Client: The residue that stands out at this site is a helical glycine, with no side chain to shield its backbone. It belongs to the target, a STAS domain-containing protein from Nocardioides.

The target sequence is: MTLTVRSSMSPPTVRVQVRGDLDLFSARRVGMRIDRARQQGCHQVLVDAGGVTFVNGSALGVFIRTLRALTEESGSMQFTSVSPSFERLCALTGIDTVLGLGSLTVPETPVDRGR

The starting minibinder, 81 residues long, is: QHPVFNVLLKEVDSGAKDEPEVKKASKKVVKELKKAGDLSPETRERAVAILQIIASVGGLTGKEIEKLVKKLRKLLDEEAN

This is the structural model for those sequences.
Amino acid sequence: MTLTVRSSMSPPTVRVQVRGDLDLFSARRVGMRIDRARQQGCHQVLVDAGGVTFVNGSALGVFIRTLRALTEESGSMQFTSVSPSFERLCALTGIDTVLGLGSLTVPETPVDRGR
Amino acid sequence: QHPVFNVLLKEVDSGAKDEPEVKKASKKVVKELKKAGDLSPETRERAVAILQIIASVGGLTGKEIEKLVKKLRKLLDEEAN
């Protein structure tokens, strides 16, 4: 499914809605949209990934790098929603803590976080 | 046991996580995992995803990478036994 990214800025917050397939290349396009919002004063990023149909580990790596960059400048990135595919990959790899998904309801993932 | 993974594990254990060699090794292991017939599909998918995260190199602390490598090692040891 082709990637669709929609953003809505209300500084200091940007809400980014992502639908479709996330791989290394398409996730970089989401990162570029976030970078544009940061240049416009948005340092609090809310990501709606509820429409993501496919995601791989390379895409998760892009989001991790984006999160760290925001954190280093005292910003934040939080996921407001994640699709079953996104949630499943985070559970399979155990990186939900790194992405800060602990505030979302992920019943199968908490068992892997501390092991 | 999967000898290809021993090369990657050795690179990460040496603390060379920012080296191009770790990135190359991770990509090589991903290719081998995708054609490995001796792993369950679930185990292969999980291992490939972990390796893709490690191969990204950046945004992770050394501790976070060590946790991922430990998960990968444990996953493969369980499959080998």

How do they meet?

Consultant: All structures and effects here are computed rather than measured, with each effect resting on how a predicted interface is rated. That glycine is target Gly57, whose backbone forms a hydrogen bond with Gln52 in binder helix 3. The same helix lies against target Leu60, Leu89, Leu92, Thr93 and Ile95. The following binder loop and helix 4 reach target Ile64, Arg65 and Arg68. Each mutant is compared with the reference, meaning the best design so far.

Client: What does Ile53 to Gly do in binder helix 3?

Consultant: It is predicted to be severely damaging, so the starting design remains the reference. Ile53 nestles against target Gly57, Leu60, Thr93 and Ile95, whereas the mutant cannot be placed reliably. Glycine probably leaves this largely hydrophobic patch uncovered and may loosen the helix.

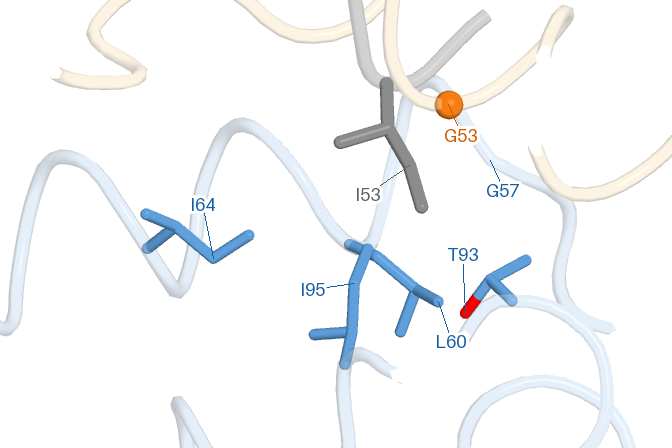
Binder Ile53 to Gly, with the old side chain gray, the new residue orange, and target Gly57, Leu60, Ile64, Thr93 and Ile95 blue. Each close-up shows one of several predicted models, with close polar atoms joined by dashes; the text counts only contacts that most of the models share.

Client: And Ser56 to Ile with Leu60 to Pro, in the binder loop?

Consultant: This pair is expected to enhance affinity and becomes the reference. Ser56 makes a backbone hydrogen bond to target Arg65, while Ile56 spreads across Leu24, Ser58, Gly61, Val62 and Arg65. Pro60 gives up the leucine's contact with target Ile64. Burying more nonpolar surface at 56 is a plausible cause, though neither substitution is tested alone.

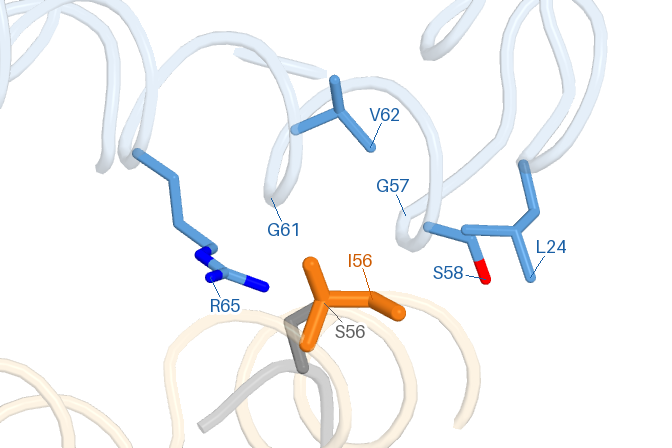
Binder Ser56 to Ile beside target Leu24, Ser58, Gly61, Val62 and Arg65.

Client: How about Arg46 to Tyr in helix 3?

Consultant: It is predicted to be tolerated, leaving the reference unchanged. Arginine touches target Leu92 and hydrogen-bonds to its backbone. Tyrosine rests on Leu92 and Thr93, and binder Lys71 picks up a bond to that backbone, so gains and losses may cancel.

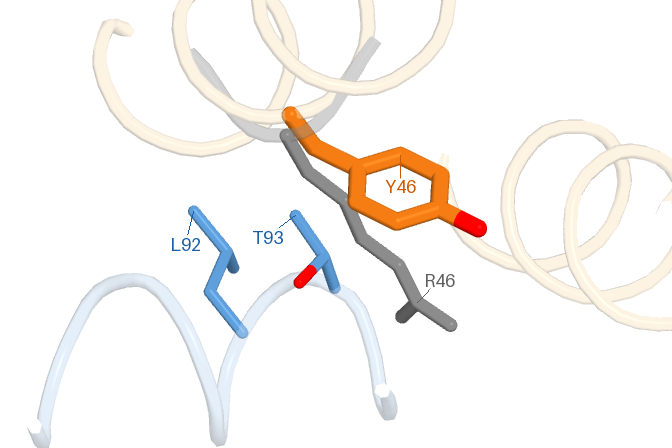
Binder Arg46 to Tyr beside target Leu92 and Thr93.

Client: What about Val57 to Ile in the binder loop, with Ala80 to Ser in helix 4?

Consultant: Predicted affinity hardly moves, and neither is kept. Both branched side chains at 57 meet target Gly61 and Ile64, so the extra carbon seems to add little. Position 80 has no consistent target contact in either form.

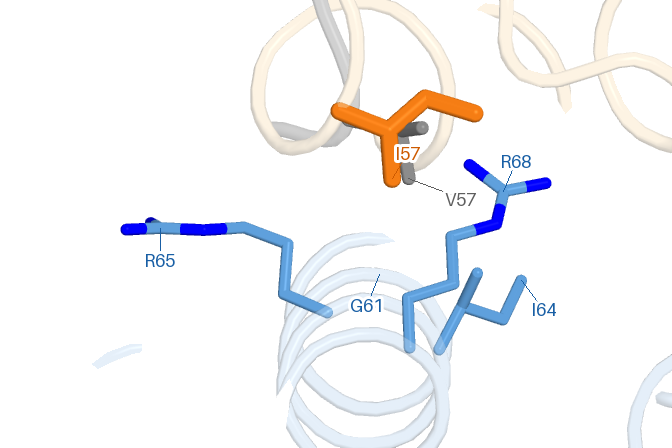
Binder Val57 to Ile near target Gly61, Ile64, Arg65 and Arg68.

Client: And Glu64 to Leu in binder helix 4?

Consultant: This is expected to be neutral and is not adopted. The glutamate's initial salt bridge to target Arg68 is already absent in the reference, so there may be little to lose. Leucine reaches target Ile64 without apparent benefit.

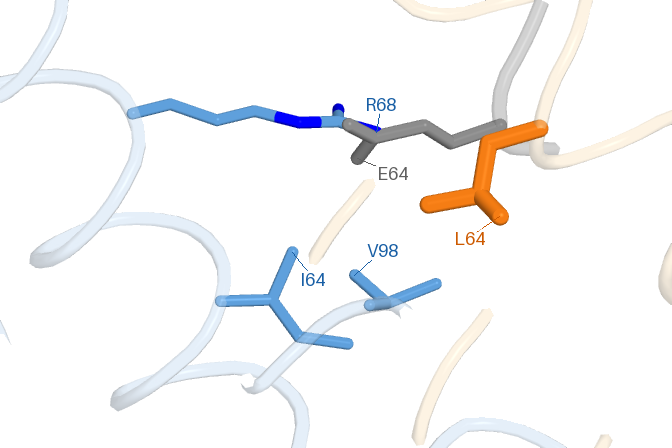
Binder Glu64 to Leu near target Ile64, Arg68 and Val98.

Client: What follows from Gln52 to Lys in helix 3, plus Leu68 to Ile in helix 4?

Consultant: The mutant is predicted to bind far more weakly and is dropped. In the reference, Gln52 bonds to the backbone of target Gly57, and binder Leu68 only grazes Thr93 and Ile95. The mutant has no dependable bound arrangement. A charged lysine may replace that amide poorly, but Ile68 could contribute too.

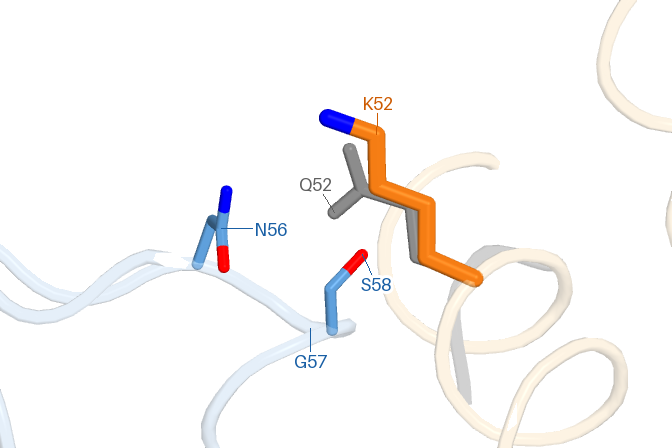
Binder Gln52 to Lys beside target Asn56, Gly57 and Ser58.

Client: What of Glu45 to Thr and Ala49 to Gln, both in helix 3?

Consultant: Together they are expected to reduce affinity, so the reference stands. Thr45 loses the salt bridge to target Arg88 and most of the contact with Leu92. Gln49 goes beyond alanine's light touch, bonding to the target Gly57 backbone and leaning on Leu89. The lost charge pair may outweigh those gains, or glutamine may crowd the interface.

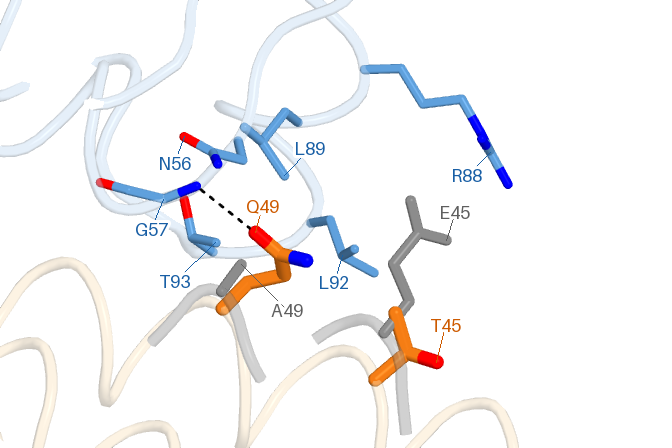
Binder Glu45 to Thr and Ala49 to Gln with target Gly57, Arg88, Leu89 and Leu92.

Client: And Ile50 to Leu in the same helix?

Consultant: It is predicted to be tolerated but is not carried forward. Either isomer sits against target Thr93, suggesting that the exact branching matters little here.

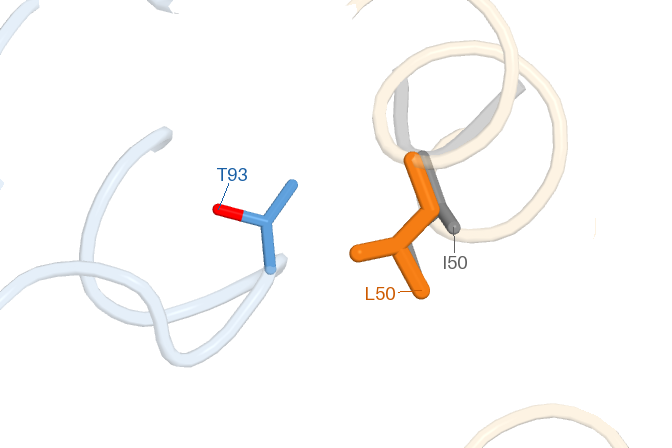
Binder Ile50 to Leu beside target Thr93.

Client: How does Gln52 to Tyr fare with Ile53 to Val?

Consultant: A large loss of affinity is expected, and both are discarded. The reference uses these helix 3 residues to bond to target Gly57 and cover the patch around target Leu60, while the mutant's placement is uncertain. Tyrosine may be too bulky, or valine too short, and this pair cannot separate the two.

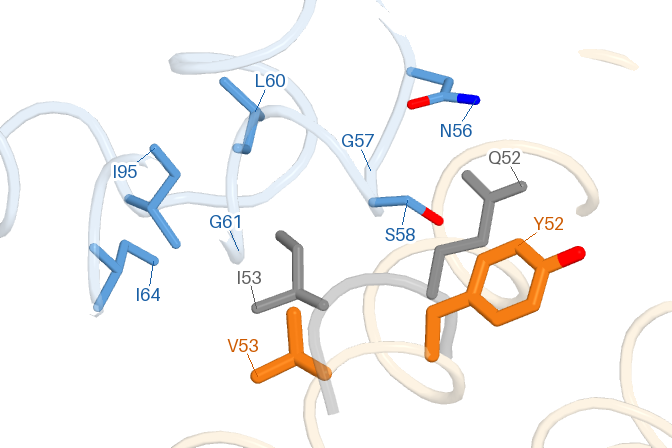
Binder Gln52 to Tyr and Ile53 to Val, overlaid on the earlier pose near target Gly57, Leu60 and Ile95.

Client: What does Val57 to Pro do in the binder loop?

Consultant: It is predicted to be highly advantageous and gives the new reference. Valine's packing against target Gly61 and Ile64 gives way to a backbone hydrogen bond with Arg65, and the backbone of binder Gly59 bonds to Arg68. Some contacts with target Leu92 disappear. Proline restricts backbone rotation, so it probably shapes the loop to present carbonyls to the arginines.

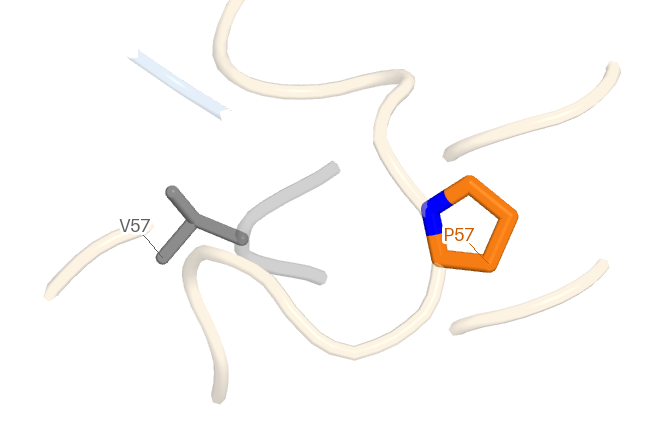
Binder Val57 to Pro, with the old binder superimposed on the new pose.

Client: And Arg46 to Asn with Ile53 to Val, in helix 3?

Consultant: This mutant is predicted to bind about as tightly, so the reference holds. Asn46 still touches target Leu92, and Val53 keeps target Gly57, Leu60 and Thr93 while losing Ile95. That casts suspicion on Tyr52 in the earlier pair, although the surrounding sequence now differs.

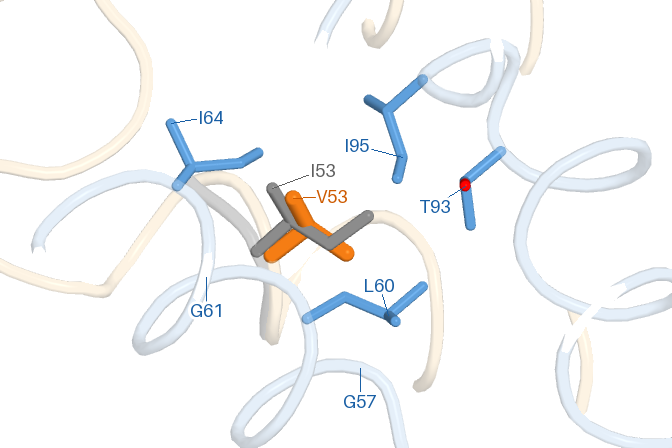
Binder Ile53 to Val among target Gly57, Leu60, Thr93 and Ile95.

Client: What about Ala25 to Leu in helix 2 and Ala47 to Leu in helix 3?

Consultant: They are predicted to be damaging and are left out. Neither position engages the target before or after, yet binder Thr61 loses its hydrogen bond to target Arg68, and binder Lys71 its contact with Gly94. The larger side chains might disturb the binder's own packing.

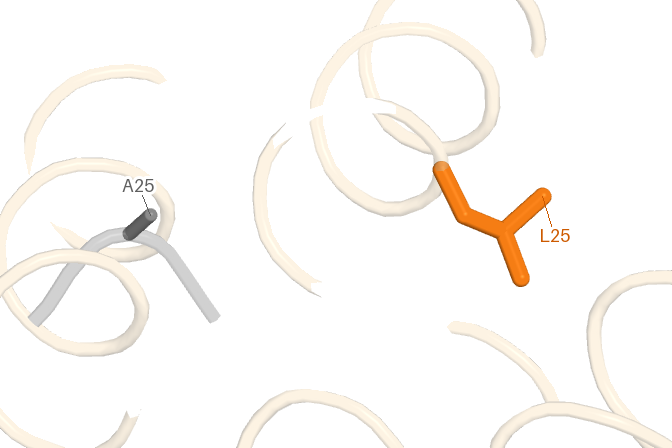
Binder Ala25 to Leu, with the old binder overlaid on the new pose.

Client: And Ile53 to Lys in helix 3, with Ile56 to Val in the loop?

Consultant: Affinity is expected to fall sharply, so both isoleucines stay. Ile53 covers the patch around target Leu60 and Ile95, and Ile56 covers Ser58, Gly61 and Val62. No convincing complex emerges for the mutant. Burying lysine's charge is a likely cost, though trimming position 56 may add to it.

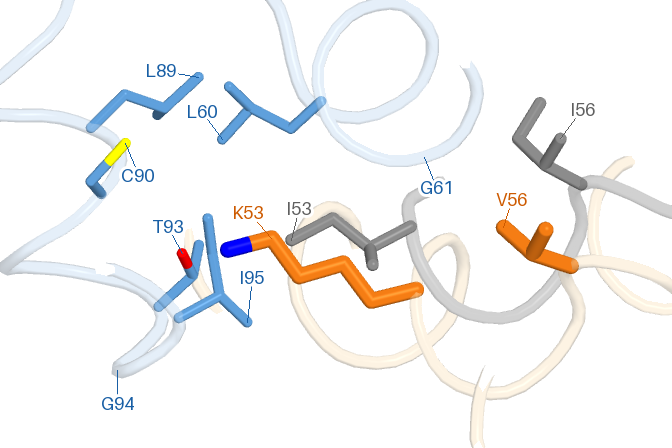
Binder Ile53 to Lys and Ile56 to Val, placed on the earlier pose near target Leu60, Gly61, Thr93 and Ile95.

Client: How about Ile56 to Ala and Thr61 to Ile, both in the loop?

Consultant: Much weaker binding is predicted, and the pair is rejected. Ala56 retains only target Gly61, losing Ser58 and Val62. Binder Ile61 still lies against target Arg68 but lacks threonine's hydrogen bond. Lost packing and lost polar contact could both matter.

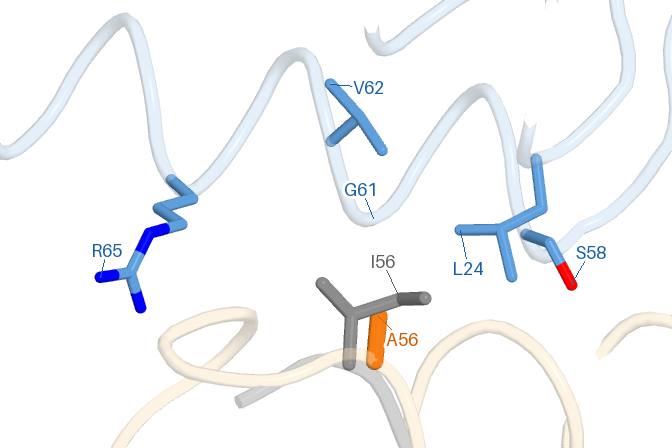
Binder Ile56 to Ala beside target Ser58, Gly61 and Val62.

Client: What happens with Ala49 to Leu in helix 3 and Pro57 to Ala in the loop?

Consultant: The combination is predicted to be very damaging and is not kept. Ala49 just brushes target Gly57, Leu89 and Thr93, and the Pro57 backbone bonds to Arg65. The mutant's position is too uncertain to assign contacts. Leucine may overfill a narrow space, while alanine may relax the loop.

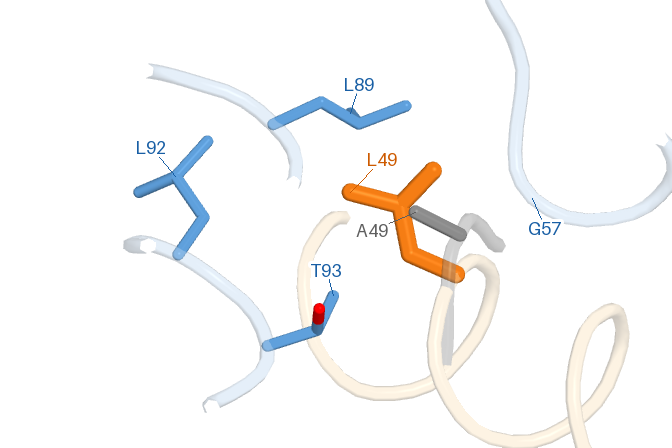
Binder Ala49 to Leu near target Gly57, Leu89, Leu92 and Thr93.

Client: And Val48 to Ile in helix 3, with Lys71 to Val in helix 4?

Consultant: This mutant is predicted to bind more tightly and becomes the reference. Neither residue at 48 has a lasting target contact. Lys71 rests on target Thr93 and Gly94, whereas Val71 merely skims Leu92 and Thr93. Binder Arg46 regains its bond to the Leu92 backbone, which may help, but the contacts do not show which substitution is responsible.

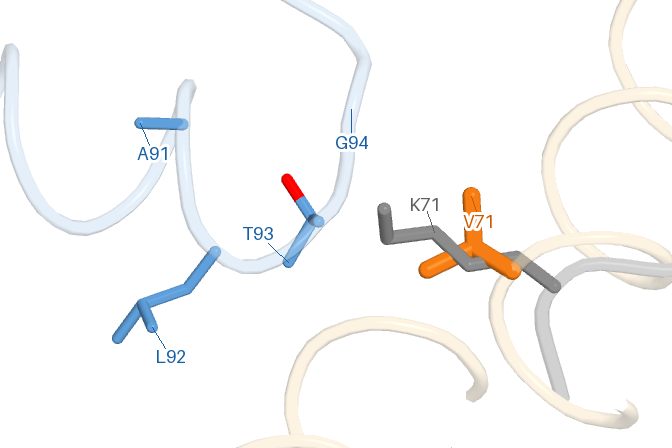
Binder Lys71 to Val near target Leu92, Thr93 and Gly94.

Client: What of Ala47 to Leu in helix 3 with Val69 to Leu in helix 4?

Consultant: They are expected to reduce affinity, leaving the reference in place. Neither position holds a target contact in either form, but binder Pro60 loses the one it now makes with target Ile64. Both mutants containing Leu47 fare worse, which hints at crowding within the binder without isolating the cause.

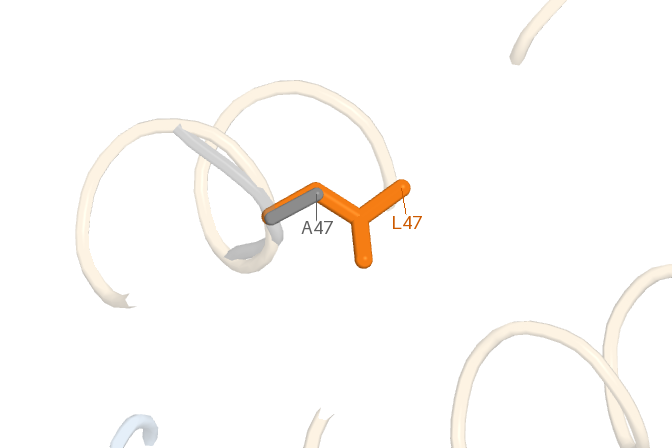
Binder Ala47 to Leu in close-up.

Client: And His2 to Leu in the binder's N-terminal loop, with Glu19 to Pro in helix 2?

Consultant: The pair is predicted to be strongly damaging and is set aside. Old and new residues alike lack steady contact with the target, though binder Pro60 again parts from target Ile64. The contacts hardly explain so large an effect, but proline might disrupt helix 2.

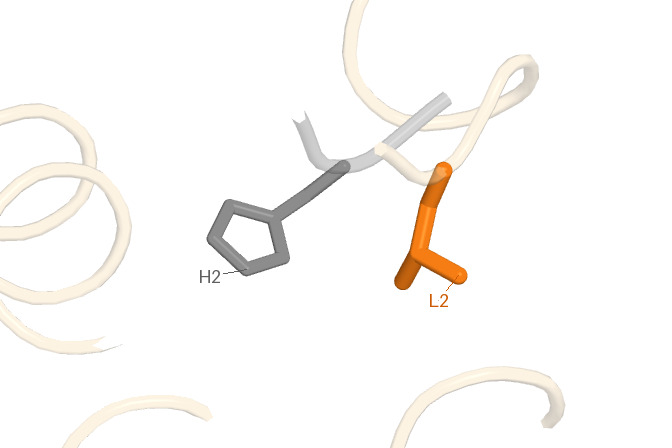
Binder His2 to Leu in close-up.

Client: Which design is best overall?

Consultant: The one carrying Val48 to Ile, Ser56 to Ile, Val57 to Pro, Leu60 to Pro and Lys71 to Val. It is predicted to bind far more tightly than the start, with a confidently modelled interface.

Its sequence is: QHPVFNVLLKEVDSGAKDEPEVKKASKKVVKELKKAGDLSPETRERAIAILQIIAIPGGPTGKEIEKLVKVLRKLLDEEAN

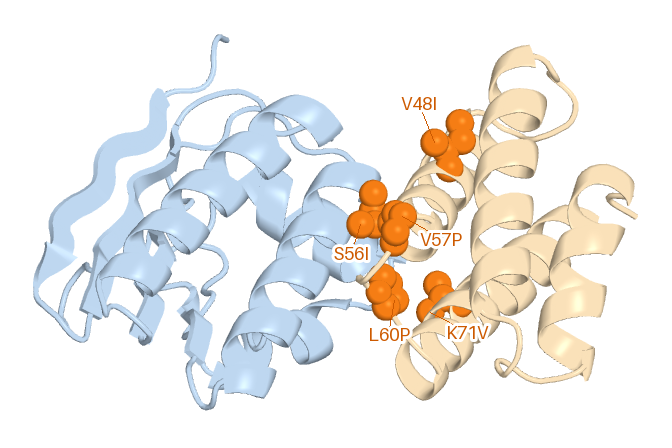
The final complex, with the target pale blue, the binder pale orange and side chains that differ from the start as orange spheres.

Client: So what does this target want from a binder?

Consultant: The predictions favor a helix offering an amide, Gln52, to the exposed backbone of target Gly57, beside a branched hydrophobic residue at 53 that covers target Leu60, Thr93 and Ile95. Isoleucine suits that spot, and valine is tolerated in one pairing. Binder Glu45 pairs with target Arg88, while positions 46 and 50 accept some variety against Leu92 and Thr93.

In the loop, they favor a large nonpolar residue like Ile56 over target Ser58, Gly61 and Val62, followed by Pro57, the only gain traced to a single substitution. The loop's backbone and polar Thr61 engage target Arg65 and Arg68. From helix 4, binder Glu64, Lys67 and Leu68 meet target Arg68, Thr97 and Ile95 respectively.

The clearest thing to avoid is glycine at binder position 53. On the less certain evidence of paired substitutions, the predictions also disfavor lysine at 53, lysine or tyrosine at 52, smaller residues at 56, bulk at 47 or 49, proline at 19, and giving up the polar contacts at 45 or 61.